# Side-chain requirements for a minibinder against a Bacillales secreted repeat protein

A threonine midway along a β-strand, offering both its backbone and its hydroxyl group for hydrogen bonding, marked the centre of the site studied here. It belonged to the secreted repeat protein with a Y-X4-D motif from Bacillales, of which the sequence below may represent one domain.

Target sequence: MTLYYFTKDEEGKSNCSDKCLENWPAFTAQDFEVPEGFNKDNFGTITREDTGEEQVTYKGYPLYYFVKDKAKGDVNGQGVKDVWYIVNTETTFE

Starting minibinder, 91 residues: STLVIPRSRRQIRNIARALANPYINSHYFTSRGNRVRVYKEGGYIRVAARDKKGRRVPARLSKRALRRLIRAARNHPRIRRALLRLRREQQ

Predicted starting complex, target first:
């Protein structure tokens, strides 16, 4: 399933909680494997302060699913409210 | 002054899990309001911290935290060696 980042997040910190998480569930580390083409050194985890769960990060930014994506390859979250974007190998943060 | 990273068994467990996972390079958490990153780099384990304004804060793992992490890494020789190096560097 497609993974997204939230531009309002910070390195090592999620600013998506409560109702935000209802639409953008956190991607947790249970079965995580590095996707083809990605560098494993770019992935990490955070402990969420609100839930205590471990969420996967890319270059320090937390990763999410989108609830309106129903099938592998769906990208319905791309560009939503100009703050949600797909993670790919070229994604960078400032 | 140096942030001495404690504390809870949960935090130590989460760090240990991240270090043992070959697909995970870093683990982030909050300690006393600071954002802390523990990460792998070229056979070493590093600790970095920043305050709420993003400024660097000197940080280290407590002796107790290191002892528990080394014990938790007993089945992960490369991680255990890296933690022993970190212990020597912090002395």
């Amino acid at each position: 399933m497609t993974l997204y980042y939230f531009t309002k997040d910070e390195e090592g910190k999620s600013n998506c909680s409560d109702k935000c998480l209802e639409n953008w569930p956190a991607f947790t580390a249970q079965d995580f494997e590095v996707p083809e083409g990605f560098n494993k050194d770019n992935f990490g985890t955070i402990t969420r302060e609100d839930t205590g769960e471990e969420q996967v990060t890319y270059k320090g930014y937390p990763l999410y699913y989108f609830v309106k994506d129903k099938a592998k390859g769906d990208v319905n979250g791309q560009g939503v409210k100009d703050v949600w974007y797909i993670v790919n190998t070229e994604t960078t943060f400032e | 002054s140096t942030l001495v990273i404690p504390r809870s068994r949960r935090q130590i467990r989460n760090i240990a899990r991240a270090l043992a996972n070959p697909y995970i390079n870093s683990h982030y958490f909050t300690s006393r309001g600071n954002r802390v990153r523990v990460y792998k780099e070229g056979g070493y384990i590093r600790v970095a911290a920043r305050d709420k304004k993003g400024r660097r804060v000197p940080a280290r793992l407590s002796k107790r935290a290191l002892r528990r992490l080394i014990r938790a890494a007993r089945n992960h020789p490369r991680i255990r060696r890296a933690l022993l190096r970190l212990r020597r560097e912090q002395q």

All structures and outcomes described here were computed, and none came from a binding measurement.

In the starting model, the binder's second strand paired with the target strand carrying Thr45 and Thr47. The preceding binder loop lay against target Phe32, and the binder's first helix reached target Glu54. Each trial modified the best design so far, termed the parent sequence.

## 1. H27L

H27L was predicted to be severely damaging. Binder His27, in the second strand, had hydrogen-bonded to target Thr45 and Thr47 while resting against them and Ile46. The variant could not be placed reliably on the target, probably because leucine offers the threonine hydroxyls no polar partner.

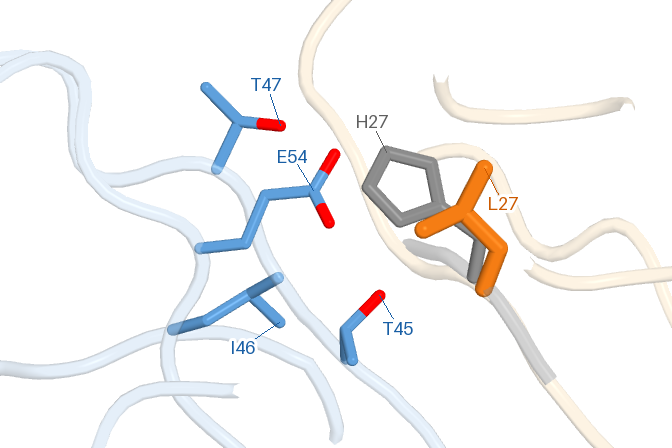
H27L beside target Thr45, Ile46 and Thr47, with the old side chain gray, the new one orange and target residues blue. These views use one predicted model apiece and draw its polar contacts as dashes; the text follows the consensus of the predictions, so the two can differ.

## 2. P22M+I24R

P22M+I24R gave a far poorer predicted binder. In the binder loop, Pro22 had only grazed target Lys40, whereas Ile24 had covered target Phe32, Gly44 and Thr45. No dependable complex emerged. Placing a charge on that largely nonpolar patch was a plausible cause, although neither mutation was tested alone.

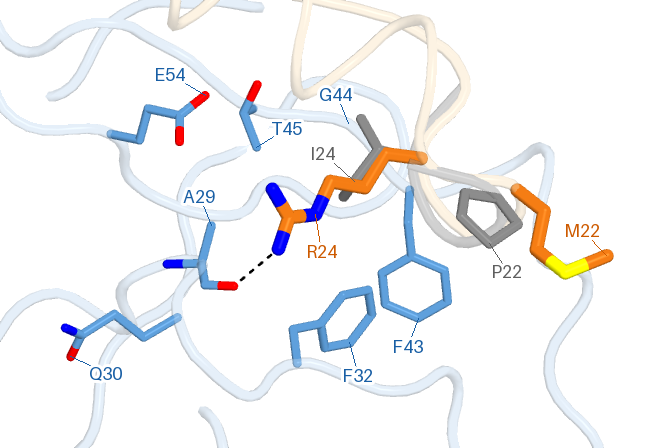
P22M+I24R with target Phe32, Phe43, Gly44 and Thr45.

## 3. Y23F

Y23F was predicted to be tolerated, without gain, and was not adopted. Phenylalanine in the binder loop lay against target Phe32, Glu33 and Val34 as tyrosine had, suggesting that the hydroxyl was dispensable. A backbone hydrogen bond between binder Tyr28 and target Thr47 disappeared at no evident cost.

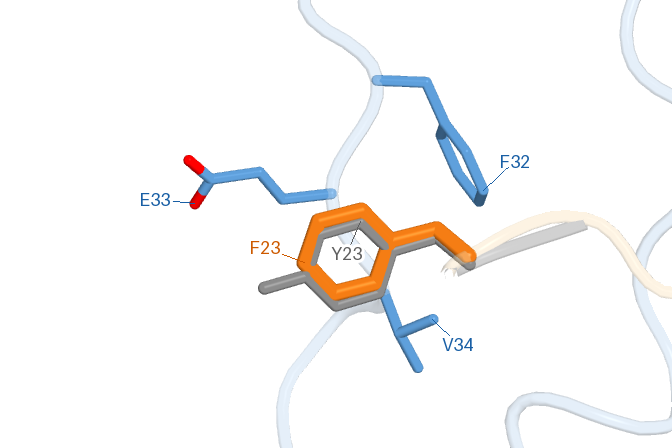
Y23F against target Phe32, Glu33 and Val34.

## 4. Y28R

Y28R was computed to be strongly unfavorable. Binder Tyr28 had paired its backbone with target Thr45 and Thr47, hydrogen-bonded to Glu11, and nestled among Glu11, Gly12, Ile46 and Gly60. With arginine, the binding mode became uncertain. A flexible cation apparently could not replace the flat ring, even near a glutamate.

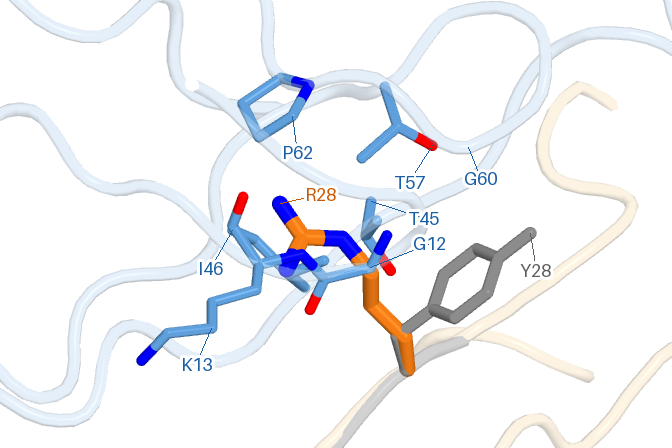
Y28R superimposed on the parent's pose, with target Gly12, Thr45, Ile46 and Gly60.

## 5. I24A

I24A was expected to hurt binding. Alanine in the binder loop still touched target Gly44 but no longer reached Phe32 or Thr45. Hydrogen bonds from binder Asn14 to target Thr47 and from binder Asn25 to the target Asp41 backbone also vanished. The position seemed to need nonpolar bulk to seat the loop.

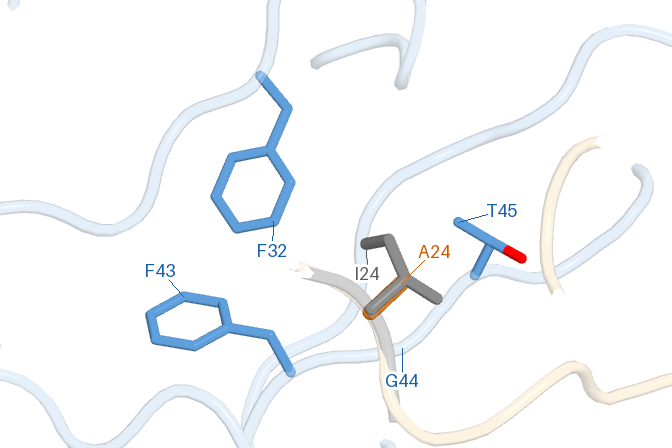
I24A facing target Phe32, Phe43, Gly44 and Thr45.

## 6. R7P

R7P was predicted to improve binding and entered the parent sequence. Neither residue at this binder loop position made lasting contact with the target. Binder Tyr28 lost its backbone hydrogen bond to target Thr47, and binder Thr30 its hydrogen bond to target Glu49. The contacts therefore did not explain the gain, though proline may have stiffened the loop.

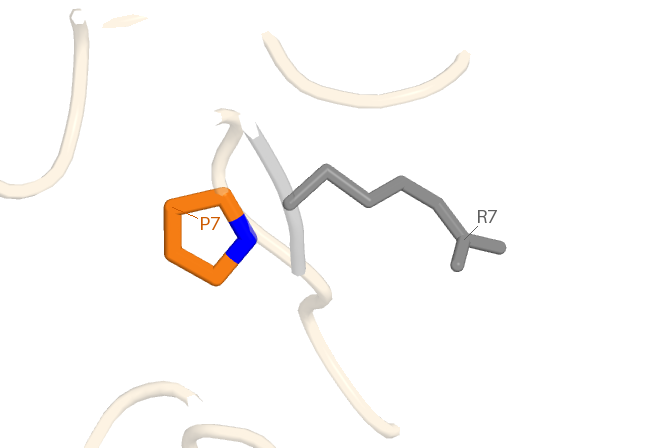
R7P with the earlier binder superimposed on the new pose and no target residue near enough to draw.

## 7. A18I

With A18I, the design became a poorer predicted binder. Ala18, in the binder's first helix, had just brushed target Thr45, whereas isoleucine leaned on Glu54. The hydrogen bonds lost in trial 6 returned and binder Arg50 formed a salt bridge with target Glu11, but binder Asn14 released target Thr47 and Glu54. The larger side chain may have crowded out its helical neighbour.

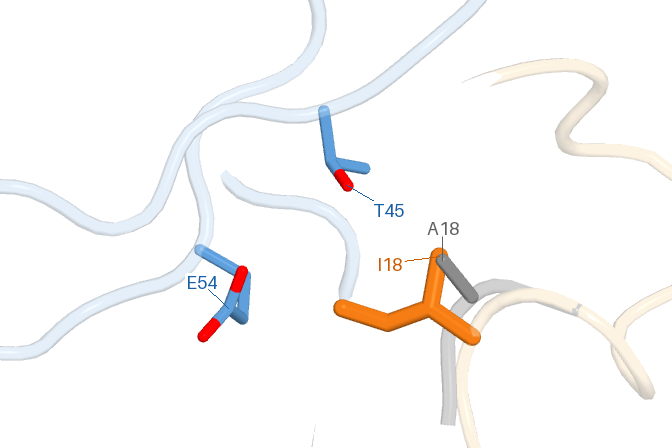
A18I near target Thr45 and Glu54.

## 8. R17K

R17K was computed to be neutral, and the parent sequence stood. In this parent, Arg17 of the binder's first helix made only marginal contact with target Glu54, and lysine made none that persisted. Little was apparently at stake in an exchange that preserved the positive charge.

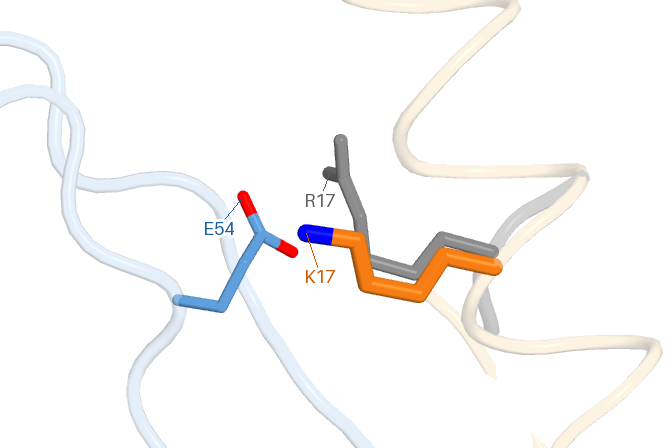
R17K opposite target Glu54.

## 9. Q11V

Q11V was predicted to be advantageous and was carried forward. Neither glutamine nor valine engaged the target steadily, but their neighbours in the binder's first helix gained contacts. Binder Arg10 hydrogen-bonded to the target Thr51 backbone and rested on Gly52, while binder Asn14 hydrogen-bonded to the target Gly52 backbone. Valine thus seemed to act indirectly, perhaps by adjusting how the helix sat.

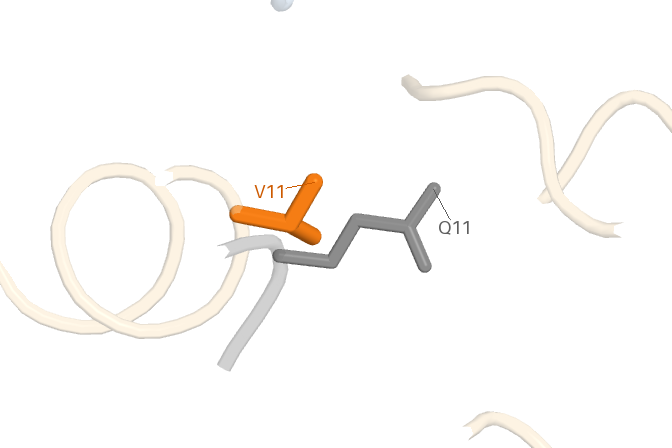
Q11V, with no target residue close enough to be shown.

## 10. Y28K+F29N

Y28K+F29N was predicted to impair binding greatly. It removed adjacent rings from the binder's second strand: Tyr28, which had lain against target Gly12, Ile46 and Gly60, and Phe29, which had scarcely met target Thr47. The variant found no convincing orientation. Trial 4 suggested that losing the tyrosine could suffice, but a contribution from F29N could not be excluded.

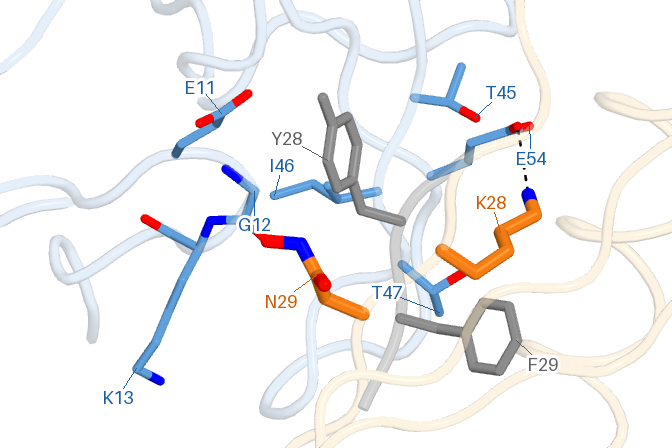
Y28K+F29N with target Glu11, Gly12, Ile46 and Thr47.

## 11. P22D

P22D left predicted binding essentially unchanged and was not retained. Like proline, aspartate in the binder loop only skimmed target Lys40. Despite the opposite charges, no salt bridge formed at this edge of the interface.

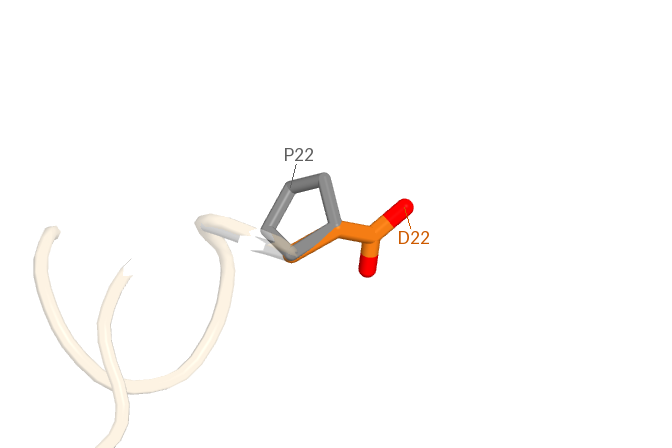
P22D, with no target residue within drawing distance.

## 12. T30Q

T30Q was expected neither to help nor to hurt, so threonine stayed. At this position in the binder's second strand, both residues touched and hydrogen-bonded to target Glu49. Either neutral hydrogen-bond donor appeared adequate for that carboxylate.

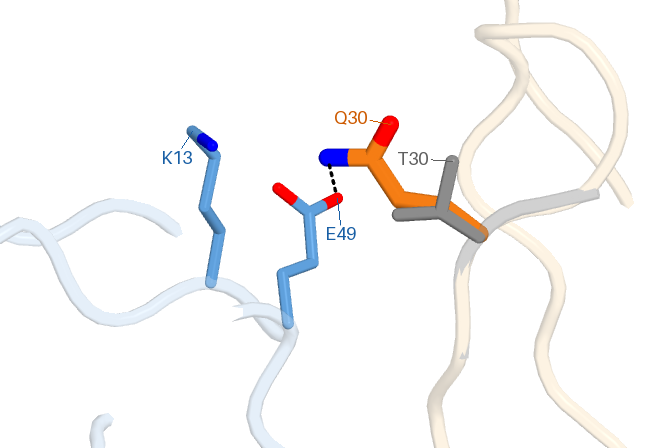
T30Q near target Lys13 and Glu49.

## 13. H27M+Y28K

H27M+Y28K was computed to be highly unfavorable. Methionine could not reproduce the hydrogen bonds from the binder's histidine side chain to target Thr45 and Thr47, and lysine lacked the ring that had covered target Ile46 and Gly60. The complex could not be modelled with confidence. This agreed with trials 1 and 4, although each mutation's share remained unknown.

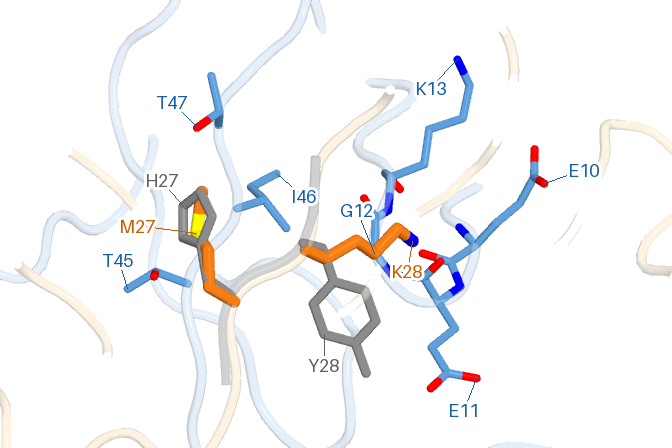
H27M+Y28K overlaid on the parent's pose, with target Glu11, Thr45, Ile46 and Thr47.

## 14. R17I

R17I produced a much poorer predicted binder. In the current parent, binder Arg17 formed a salt bridge with target Glu54, whereas isoleucine held no stable contact. The helix contacts with target Thr51 and Gly52 gained in trial 9 were also lost. Since lysine had been tolerated earlier, a flexible, positively charged side chain may have mattered more than the particular salt bridge.

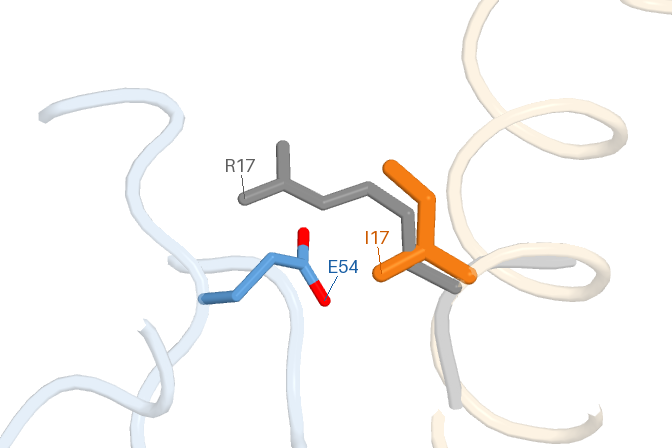
R17I opposite target Glu54.

## 15. Y23L+Y28R

Y23L+Y28R was expected to hurt binding severely. Binder Tyr23 had lain along target Phe32, Glu33 and Val34, and binder Tyr28 against target Glu11, Gly12, Ile46 and Gly60. The variant had no well-defined placement. Because Y28R alone had behaved similarly, little could be inferred about Y23L.

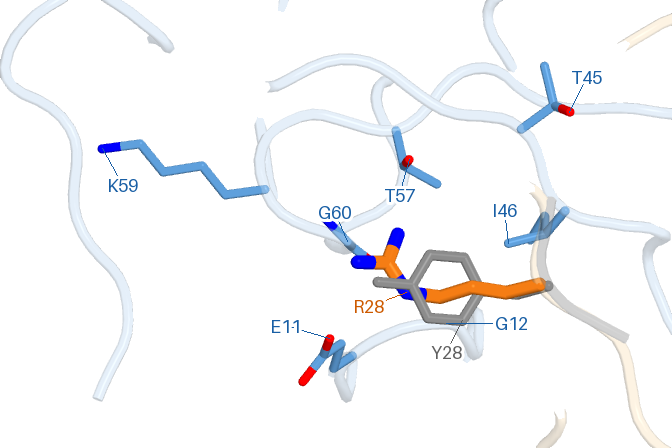
Y28R from the double mutant, overlaid on the parent's pose, with target Glu11, Gly12, Ile46 and Gly60.

## 16. Y23R+I24L

Y23R+I24L was computed to be favorable, and both mutations joined the parent sequence. In the binder loop, Arg23 kept the contacts with target Phe32, Glu33 and Val34 and added a salt bridge to Glu33. Binder Leu24 covered target Phe32, Phe43, Gly44 and Thr45 as isoleucine had. Elsewhere, binder Val11 reached target Thr47, and binder Arg35 left target Gly12. The new charge pair was a plausible source of the gain, but neither mutation was isolated.

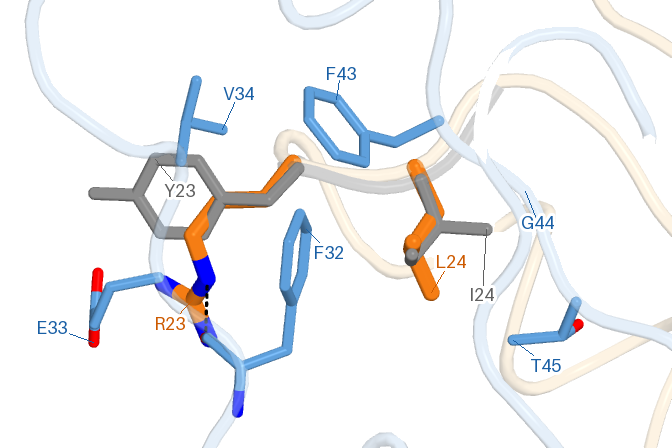
Y23R+I24L against target Phe32, Glu33, Val34, Phe43, Gly44 and Thr45.

## 17. T30R

T30R was predicted to be very damaging. Binder Thr30 had hydrogen-bonded to target Glu49, whereas arginine turned to form a salt bridge with target Glu10 and lie against Lys13. Binder Val11 also lost contact with target Thr47. Arginine may have competed with binder Arg35, which already engaged the same glutamate and lysine, and concentrated too much positive charge there.

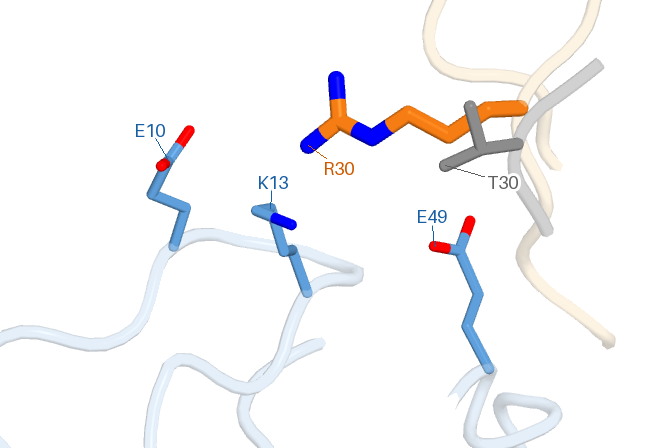
T30R among target Glu10, Lys13 and Glu49.

## 18. N14K+R35N

N14K+R35N was predicted to impair binding. In the binder's first helix, Lys14 touched target Thr47, Glu53 and Glu54 and kept the hydrogen bond to the Gly52 backbone, but lost the one to Thr47. In the binder's third strand, Asn35 hydrogen-bonded to the target Glu11 backbone, replacing the Glu10 salt bridge and Lys13 contact. Binder Arg10 and Val11 also disengaged. Either mutation, or both, could have been responsible.

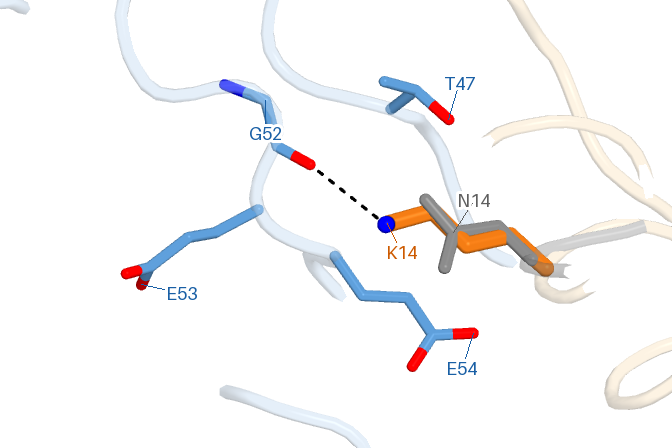
N14K from the double mutant, with target Thr47, Gly52, Glu53 and Glu54.

## The resulting design and the target's preferences

The best design came from trial 16 and carried R7P+Q11V+Y23R+I24L. It was a far better predicted binder than the starting sequence, with a confidently modelled interface.

Final sequence: STLVIPPSRRVIRNIARALANPRLNSHYFTSRGNRVRVYKEGGYIRVAARDKKGRRVPARLSKRALRRLIRAARNHPRIRRALLRLRREQQ

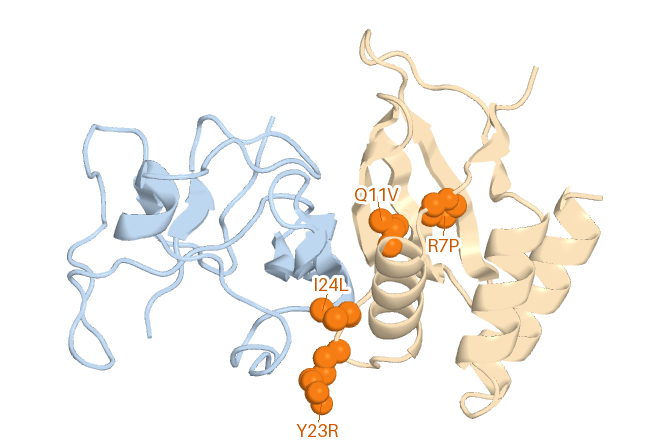
The final complex, with the target pale blue, the binder pale orange and side chains that differ from the start as orange spheres.

The predictions favored a binder strand paired with target Thr45 and Thr47, with binder His27 hydrogen-bonding to those threonines and binder Tyr28 laying its ring against target Gly12, Ile46 and Gly60. In the binder loop, position 24 needed a bulky aliphatic residue beside target Phe32. Position 23 accepted an aromatic ring or, alongside Leu24, an arginine paired with target Glu33.

Around this core, the models favored a positive residue at binder position 17 near target Glu54 and a neutral donor at position 30 for target Glu49. They also favored keeping binder Asn14 and Arg35, which were tested only together. Binder Pro7 and Val11 appeared to help indirectly.

The changes to avoid, on these predictions, were a nonpolar residue at binder position 17 or 27, a cation at 28 or 30, a small or probably a charged residue at 24, and added bulk at 18. A new salt bridge did not ensure better predicted binding when established contacts were lost in exchange.